Biochemist: The site on lipoprotein LpqN from Psychromicrobium lacuslunae mixes greasy aromatic side chains with charged ones, spread over strands, loops and a helix. A binder has to cover the hydrophobic parts without leaving polar groups stranded. Our starting point is a 63-residue minibinder with three helices.

Target sequence: MDLQPAIPTPQSPGTATPTIASTIAPATGKLVAVLEETTNTAATLRLPKHARWSVFDEGSSGVVCEAFDFPLGPKTFAHVRVSIVPQLGTGLDEITETARDARQTQMQTPLTIGKNRAINSIDGYVIQGATGRFQFYEWGGLNSKNVLTVLSFTVPRGANLADWAEPVLESIRWRK

Starting binder: MKNKLLMAFITPEDEQDKLWDLLEKYSKKQMSEENYKKFEKEFDKLWAEYNKAMRKLLKEAKQ

What kind of evidence do we have?

Structural biologist: Every structure, and every gain, loss or tie in binding, is computed rather than measured. Each trial makes a change to the working design, meaning the best so far, and is compared with it.

Biochemist: What does Q16Y do, in the binder's second helix?

Structural biologist: It is predicted to stabilize the complex. The glutamine has no lasting contact with the target, whereas tyrosine rests against the target's F68 and H79 and hydrogen-bonds to H79. A ring with a polar tip probably suits this partly aromatic, partly polar spot. Q16Y enters the working design.

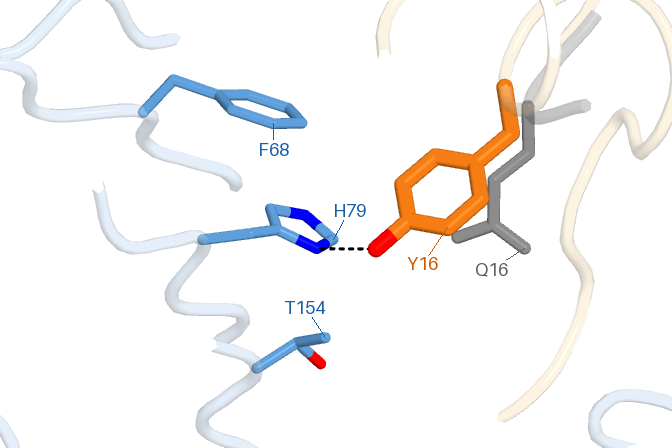
Q16Y beside target F68, H79 and T154, with the old side chain gray, the new one orange and target residues blue. The close-ups each come from a single predicted structure, whose polar contacts are dashed; the text follows the consensus of the predictions, so the two can differ.

Biochemist: And W47D, in the third helix?

Structural biologist: Predicted binding is far weaker. The tryptophan lies against the target's R52, W53 and F68. With aspartate, the binder cannot be placed reliably, so I can't describe new contacts. Presumably a small charged group is no substitute for that broad ring. W47 stays.

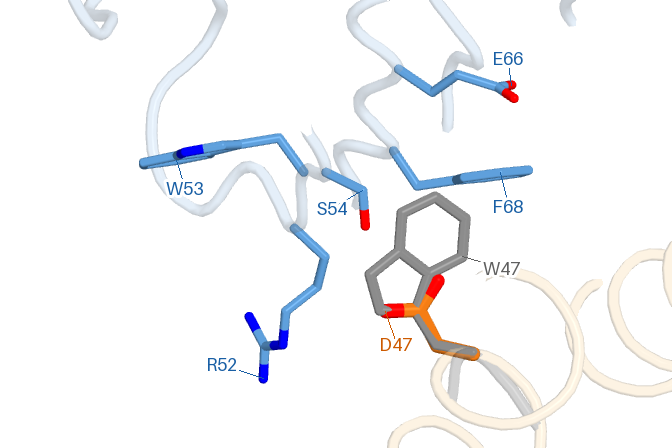
W47D, laid onto the earlier design's pose, with target R52, W53, S54, E66 and F68.

Biochemist: What about Y50E, a turn further along?

Structural biologist: That is a much poorer predicted binder. The tyrosine leans on the target's E66 and hydrogen-bonds to both E66 and R81. Glutamate holds on to neither, the binder shifts, and its first helix loses contacts with target V85, P86 and L88. Losing the ring and bringing an acid near E66 could both contribute. Y50 is kept.

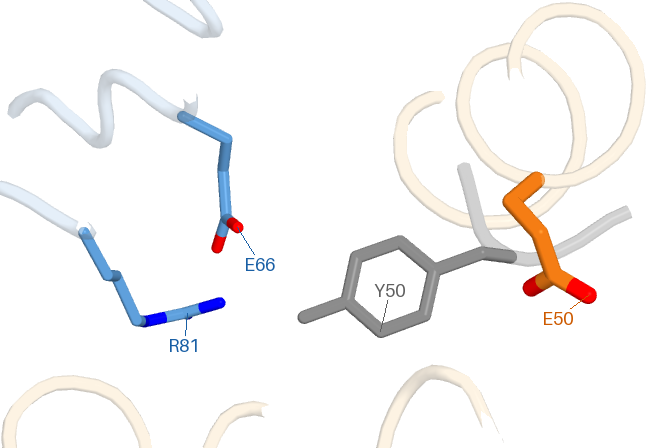
Y50E with target E66 and R81.

Biochemist: How does E24S fare, in the second helix?

Structural biologist: Predicted binding is about the same. The glutamate forms a salt bridge with the target's R133, which serine only grazes. That bridge seems dispensable, perhaps because exposed ion pairs compete with water and other binder acids lie nearby. The working design keeps E24.

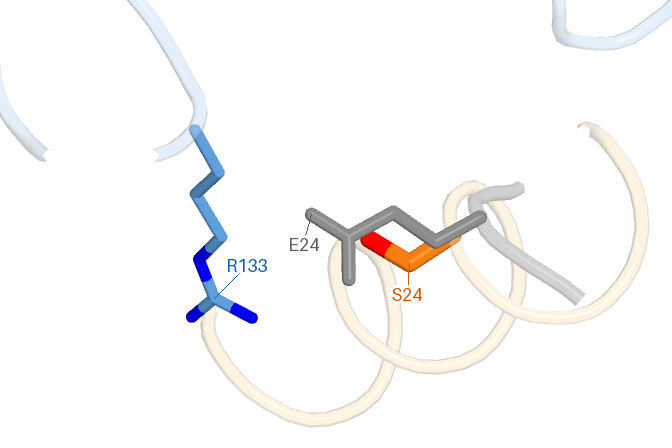
E24S with target R133.

Biochemist: And I10R, in the loop after the first helix?

Structural biologist: It makes no real difference to predicted binding. Both isoleucine and arginine hydrogen-bond to the target's R81 through their own backbone, which would explain why such different side chains are tolerated. I10 remains.

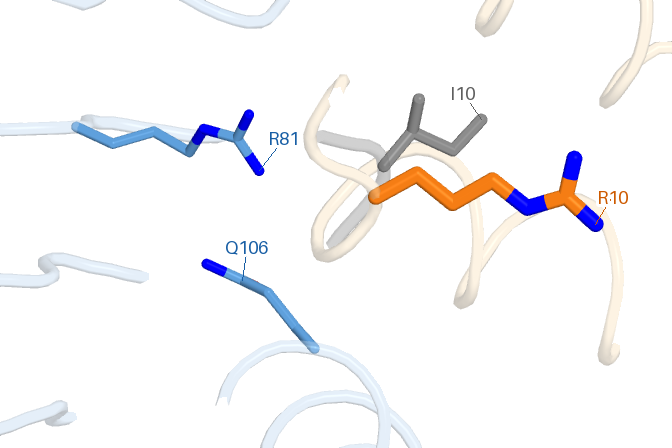
I10R with target R81 and Q106.

Biochemist: What happens with L23R, in the second helix?

Structural biologist: Predicted binding is stronger. Leucine touches the target's F68, P74 and F77. Arginine gives up F68 but keeps the other two, reaches target P156 and hydrogen-bonds to the backbone of P74. Its long hydrocarbon stem probably does much of the leucine's job while its tip finds a polar partner. The working design now carries Q16Y+L23R.

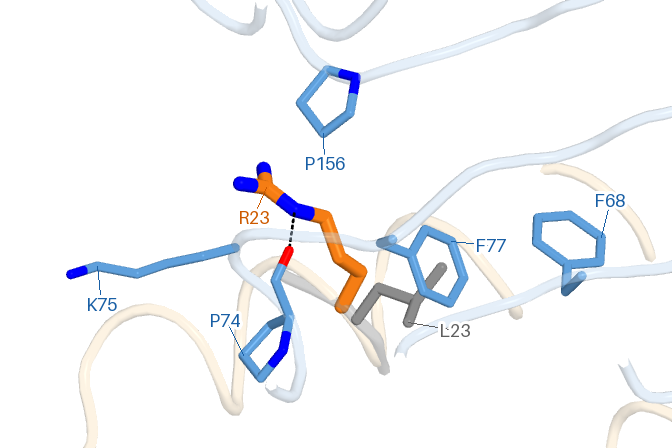
L23R with target F68, P74, K75, F77 and P156.

Biochemist: What about K2H, at the start of the first helix?

Structural biologist: The complex is predicted to be about as stable as before. In the working design, the lysine only brushes the target's E94 and T98, and histidine makes no persistent contact. There seems little to lose here, and K2 stays.

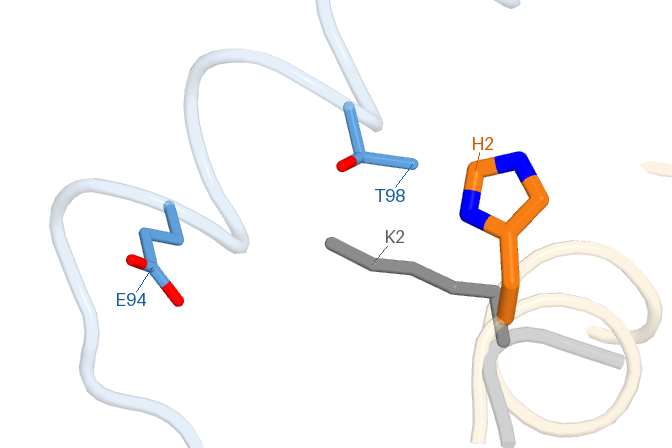
K2H with target E94 and T98.

Biochemist: F39Y adds a hydroxyl in the third helix. What is the result?

Structural biologist: It is predicted to destabilize the complex. Phenylalanine nestles against the target's F70, G73, P74 and F77. Tyrosine hydrogen-bonds to the F70 backbone and touches F70 and L72, but leaves G73, P74 and F77. I infer that the new bond doesn't repay the lost nonpolar contact. F39 is retained.

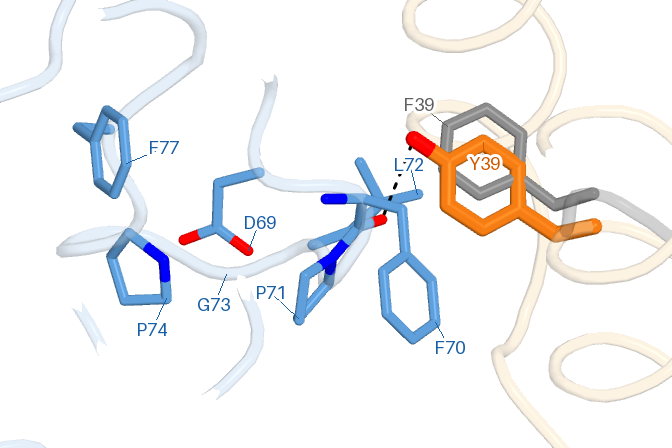
F39Y with target D69, F70, P71, L72, G73, P74 and F77.

Biochemist: And K62Y, near the binder's C-terminus?

Structural biologist: Predicted binding is essentially unchanged. A salt bridge with the target's E58 gives way to a ring resting on target S61, and the binder's A8 loses its backbone hydrogen bond to target S83. These differences may be minor or may cancel. K62 stays.

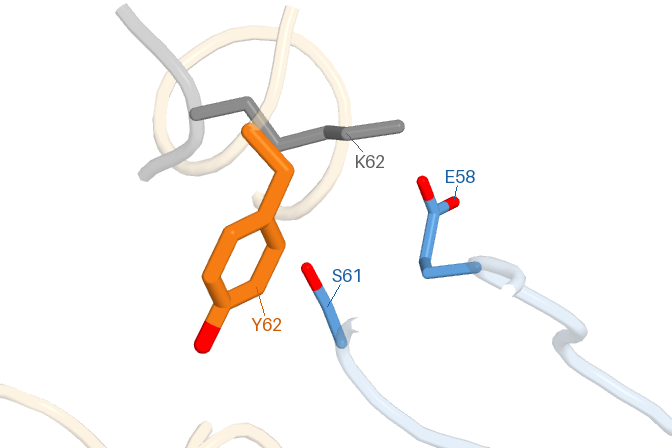
K62Y with target E58 and S61.

Biochemist: Y36F removes a hydroxyl in the third helix. How does it compare?

Structural biologist: It comes out level in predicted binding. The tyrosine touches the target's I20, F70 and G73 and hydrogen-bonds to the F70 backbone. Phenylalanine loses that bond and the I20 contact but stays against F70 and G73, so the hydroxyl appears optional. The working design keeps Y36.

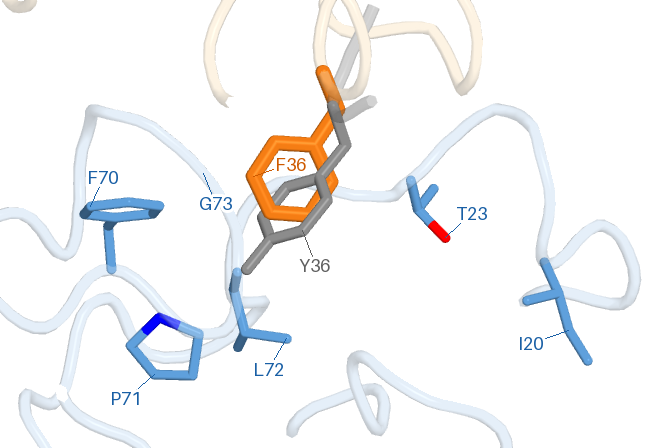
Y36F with target I20, T23, F70, P71, L72 and G73.

Biochemist: And Y36D at the same position?

Structural biologist: Aspartate makes a poorer predicted binder. It keeps none of the tyrosine's contacts. The binder's R23 also loses its bond to the target's P74 backbone and pairs with target D69, while binder E40 comes close to that same acid. Losing the ring may loosen this whole region. The change is dropped.

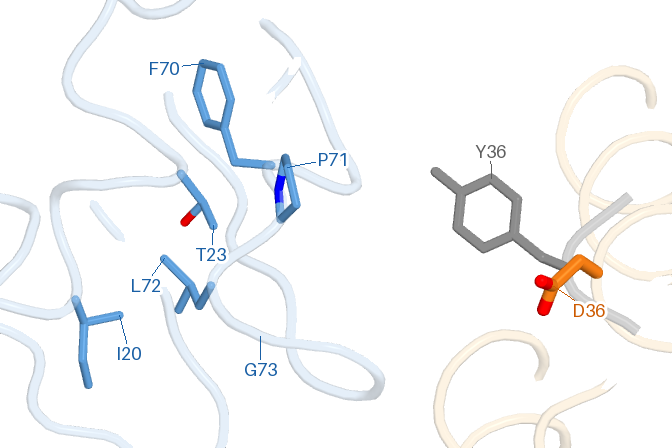
Y36D with target I20, T23, F70, P71, L72 and G73.

Biochemist: What about the uncharged version, Y36N?

Structural biologist: Predicted binding is weaker than for the working design. Asparagine also finds no stable contact, so charge alone is unlikely to explain the aspartate result. Since phenylalanine is tolerated, the likely requirement is a ring, or similar bulk, against the target's F70 and G73. Y36 stays.

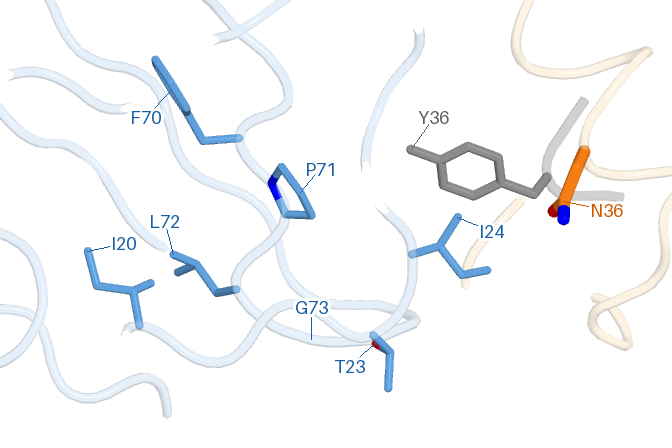
Y36N with target I20, T23, I24, F70, P71, L72 and G73.

Biochemist: What does L19F do, in the second helix?

Structural biologist: It neither stabilizes nor destabilizes the predicted complex appreciably. Leucine touches the target's F68, and phenylalanine adds F77. However, the binder's W20 loses target F68 and its F39 loses target P74, so the larger ring may just redistribute contact among neighbours. L19 is kept.

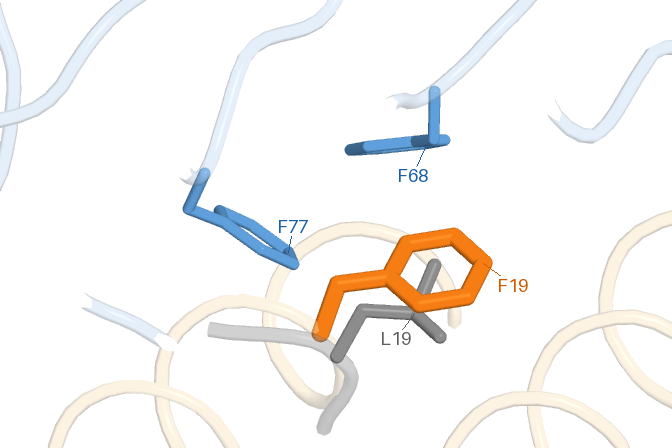
L19F with target F68 and F77.

Biochemist: And F39W, in the third helix?

Structural biologist: This change is predicted to destabilize the complex. Of the phenylalanine's partners on the target, tryptophan keeps only F77. The binder's nearby Y36 also loses its grip on target F70, hydrogen bond included. The larger ring probably fits badly and displaces its neighbour. F39 stays.

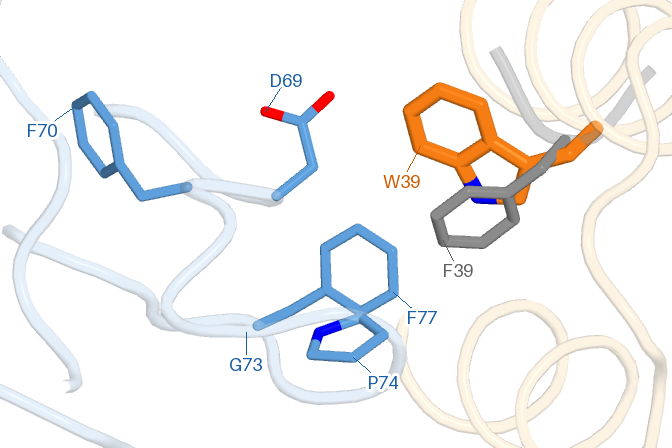
F39W with target D69, F70, G73, P74 and F77.

Biochemist: How about S27N, in the second helix?

Structural biologist: The variant is a poorer predicted binder. Serine sits against the target's P74, while asparagine hardly meets it, and binder Y36 loses its packing against target F70. A small residue may let this loop sit closer, though the contacts explain the result only partly. S27 is retained.

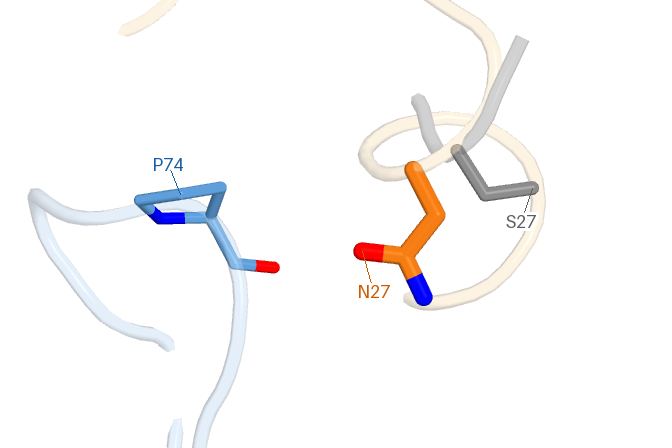
S27N with target P74.

Biochemist: What happens with F39M?

Structural biologist: Predicted binding weakens. Methionine touches only F70 of the target residues that phenylalanine covers, and the binder's W20 and R23 both lose target F77. Taken with tyrosine and tryptophan, this suggests that the site selects for phenylalanine's shape, beyond simply being greasy or aromatic. F39 stays.

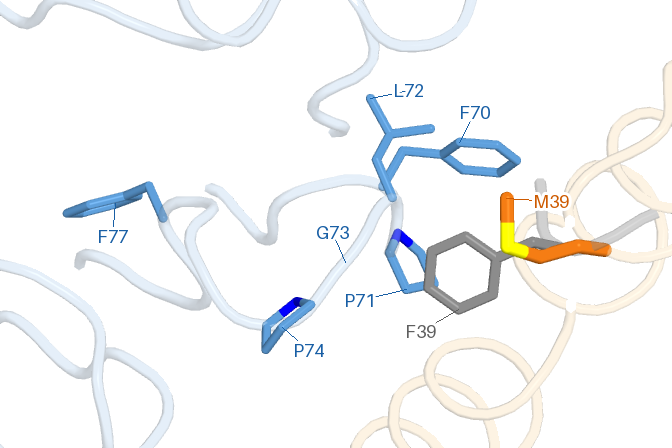
F39M with target F70, P71, L72, G73, P74 and F77.

Biochemist: And D17Y, in the second helix?

Structural biologist: There is no clear shift in predicted binding. Aspartate's salt bridge with the target's R133 is exchanged for ring contact with target F134. Meanwhile the binder's Y16 loses F134 and its hydrogen bond to target H79, so the two tyrosines may compete for space. D17 is kept.

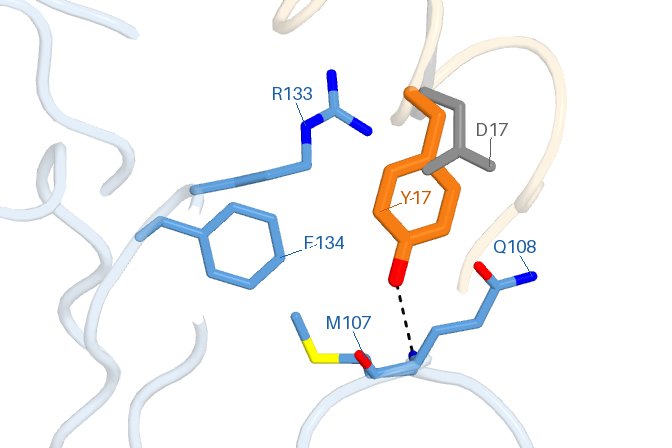
D17Y with target M107, Q108, R133 and F134.

Biochemist: What about W20M, in the same helix?

Structural biologist: It is predicted to destabilize the complex. The tryptophan spans the target's F68, F77, R133, F134, T154, V155 and P156. Methionine keeps the phenylalanines but loses the rest, and the binder's D17 no longer pairs with R133. A slender chain apparently cannot fill such a wide site. W20 stays.

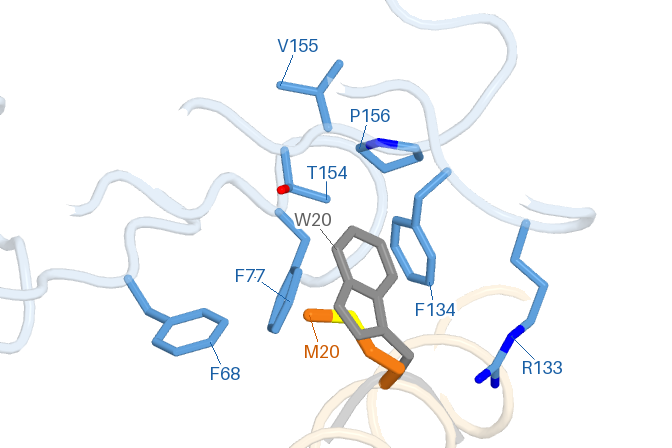
W20M with target F68, F77, R133, F134, T154, V155 and P156.

Biochemist: Which design is best overall?

Structural biologist: The one carrying Q16Y+L23R. It is a far better predicted binder than the start, and its interface is modelled with confidence.

Final binder: MKNKLLMAFITPEDEYDKLWDLREKYSKKQMSEENYKKFEKEFDKLWAEYNKAMRKLLKEAKQ

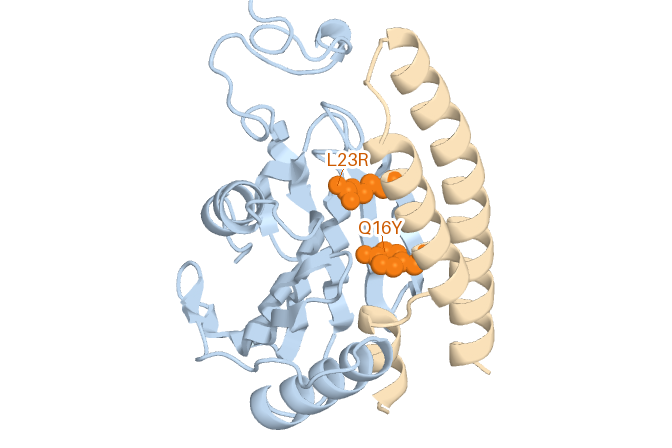
The whole final complex, with the target pale blue, the binder pale orange and the side chains that differ from the start as orange spheres.

Biochemist: So what does this target want from a binder?

Structural biologist: The predictions favor well-fitted rings over the target's F68, F70, F77 and their surroundings. On the binder, W47 and Y50 look most important, since acids there give the largest predicted losses. Position 20 favors a broad tryptophan, 39 prefers phenylalanine to every alternative tried, and 36 accepts tyrosine or phenylalanine. In the model, the first helix adds hydrophobic contact through L5, M7 and F9, though those positions are untested.

Both predicted gains combine packing with a hydrogen bond: binder Y16 at the target's H79, and binder R23 at the target's P74 backbone. By contrast, the salt bridges from binder positions 17, 24 and 62 each seem replaceable on their own, and positions 2, 10 and 19 tolerate the changes tried.

The predictions argue against swapping the central rings for acids or smaller side chains, enlarging binder S27 to asparagine, or gaining a hydrogen bond or extra bulk at the cost of a close existing fit.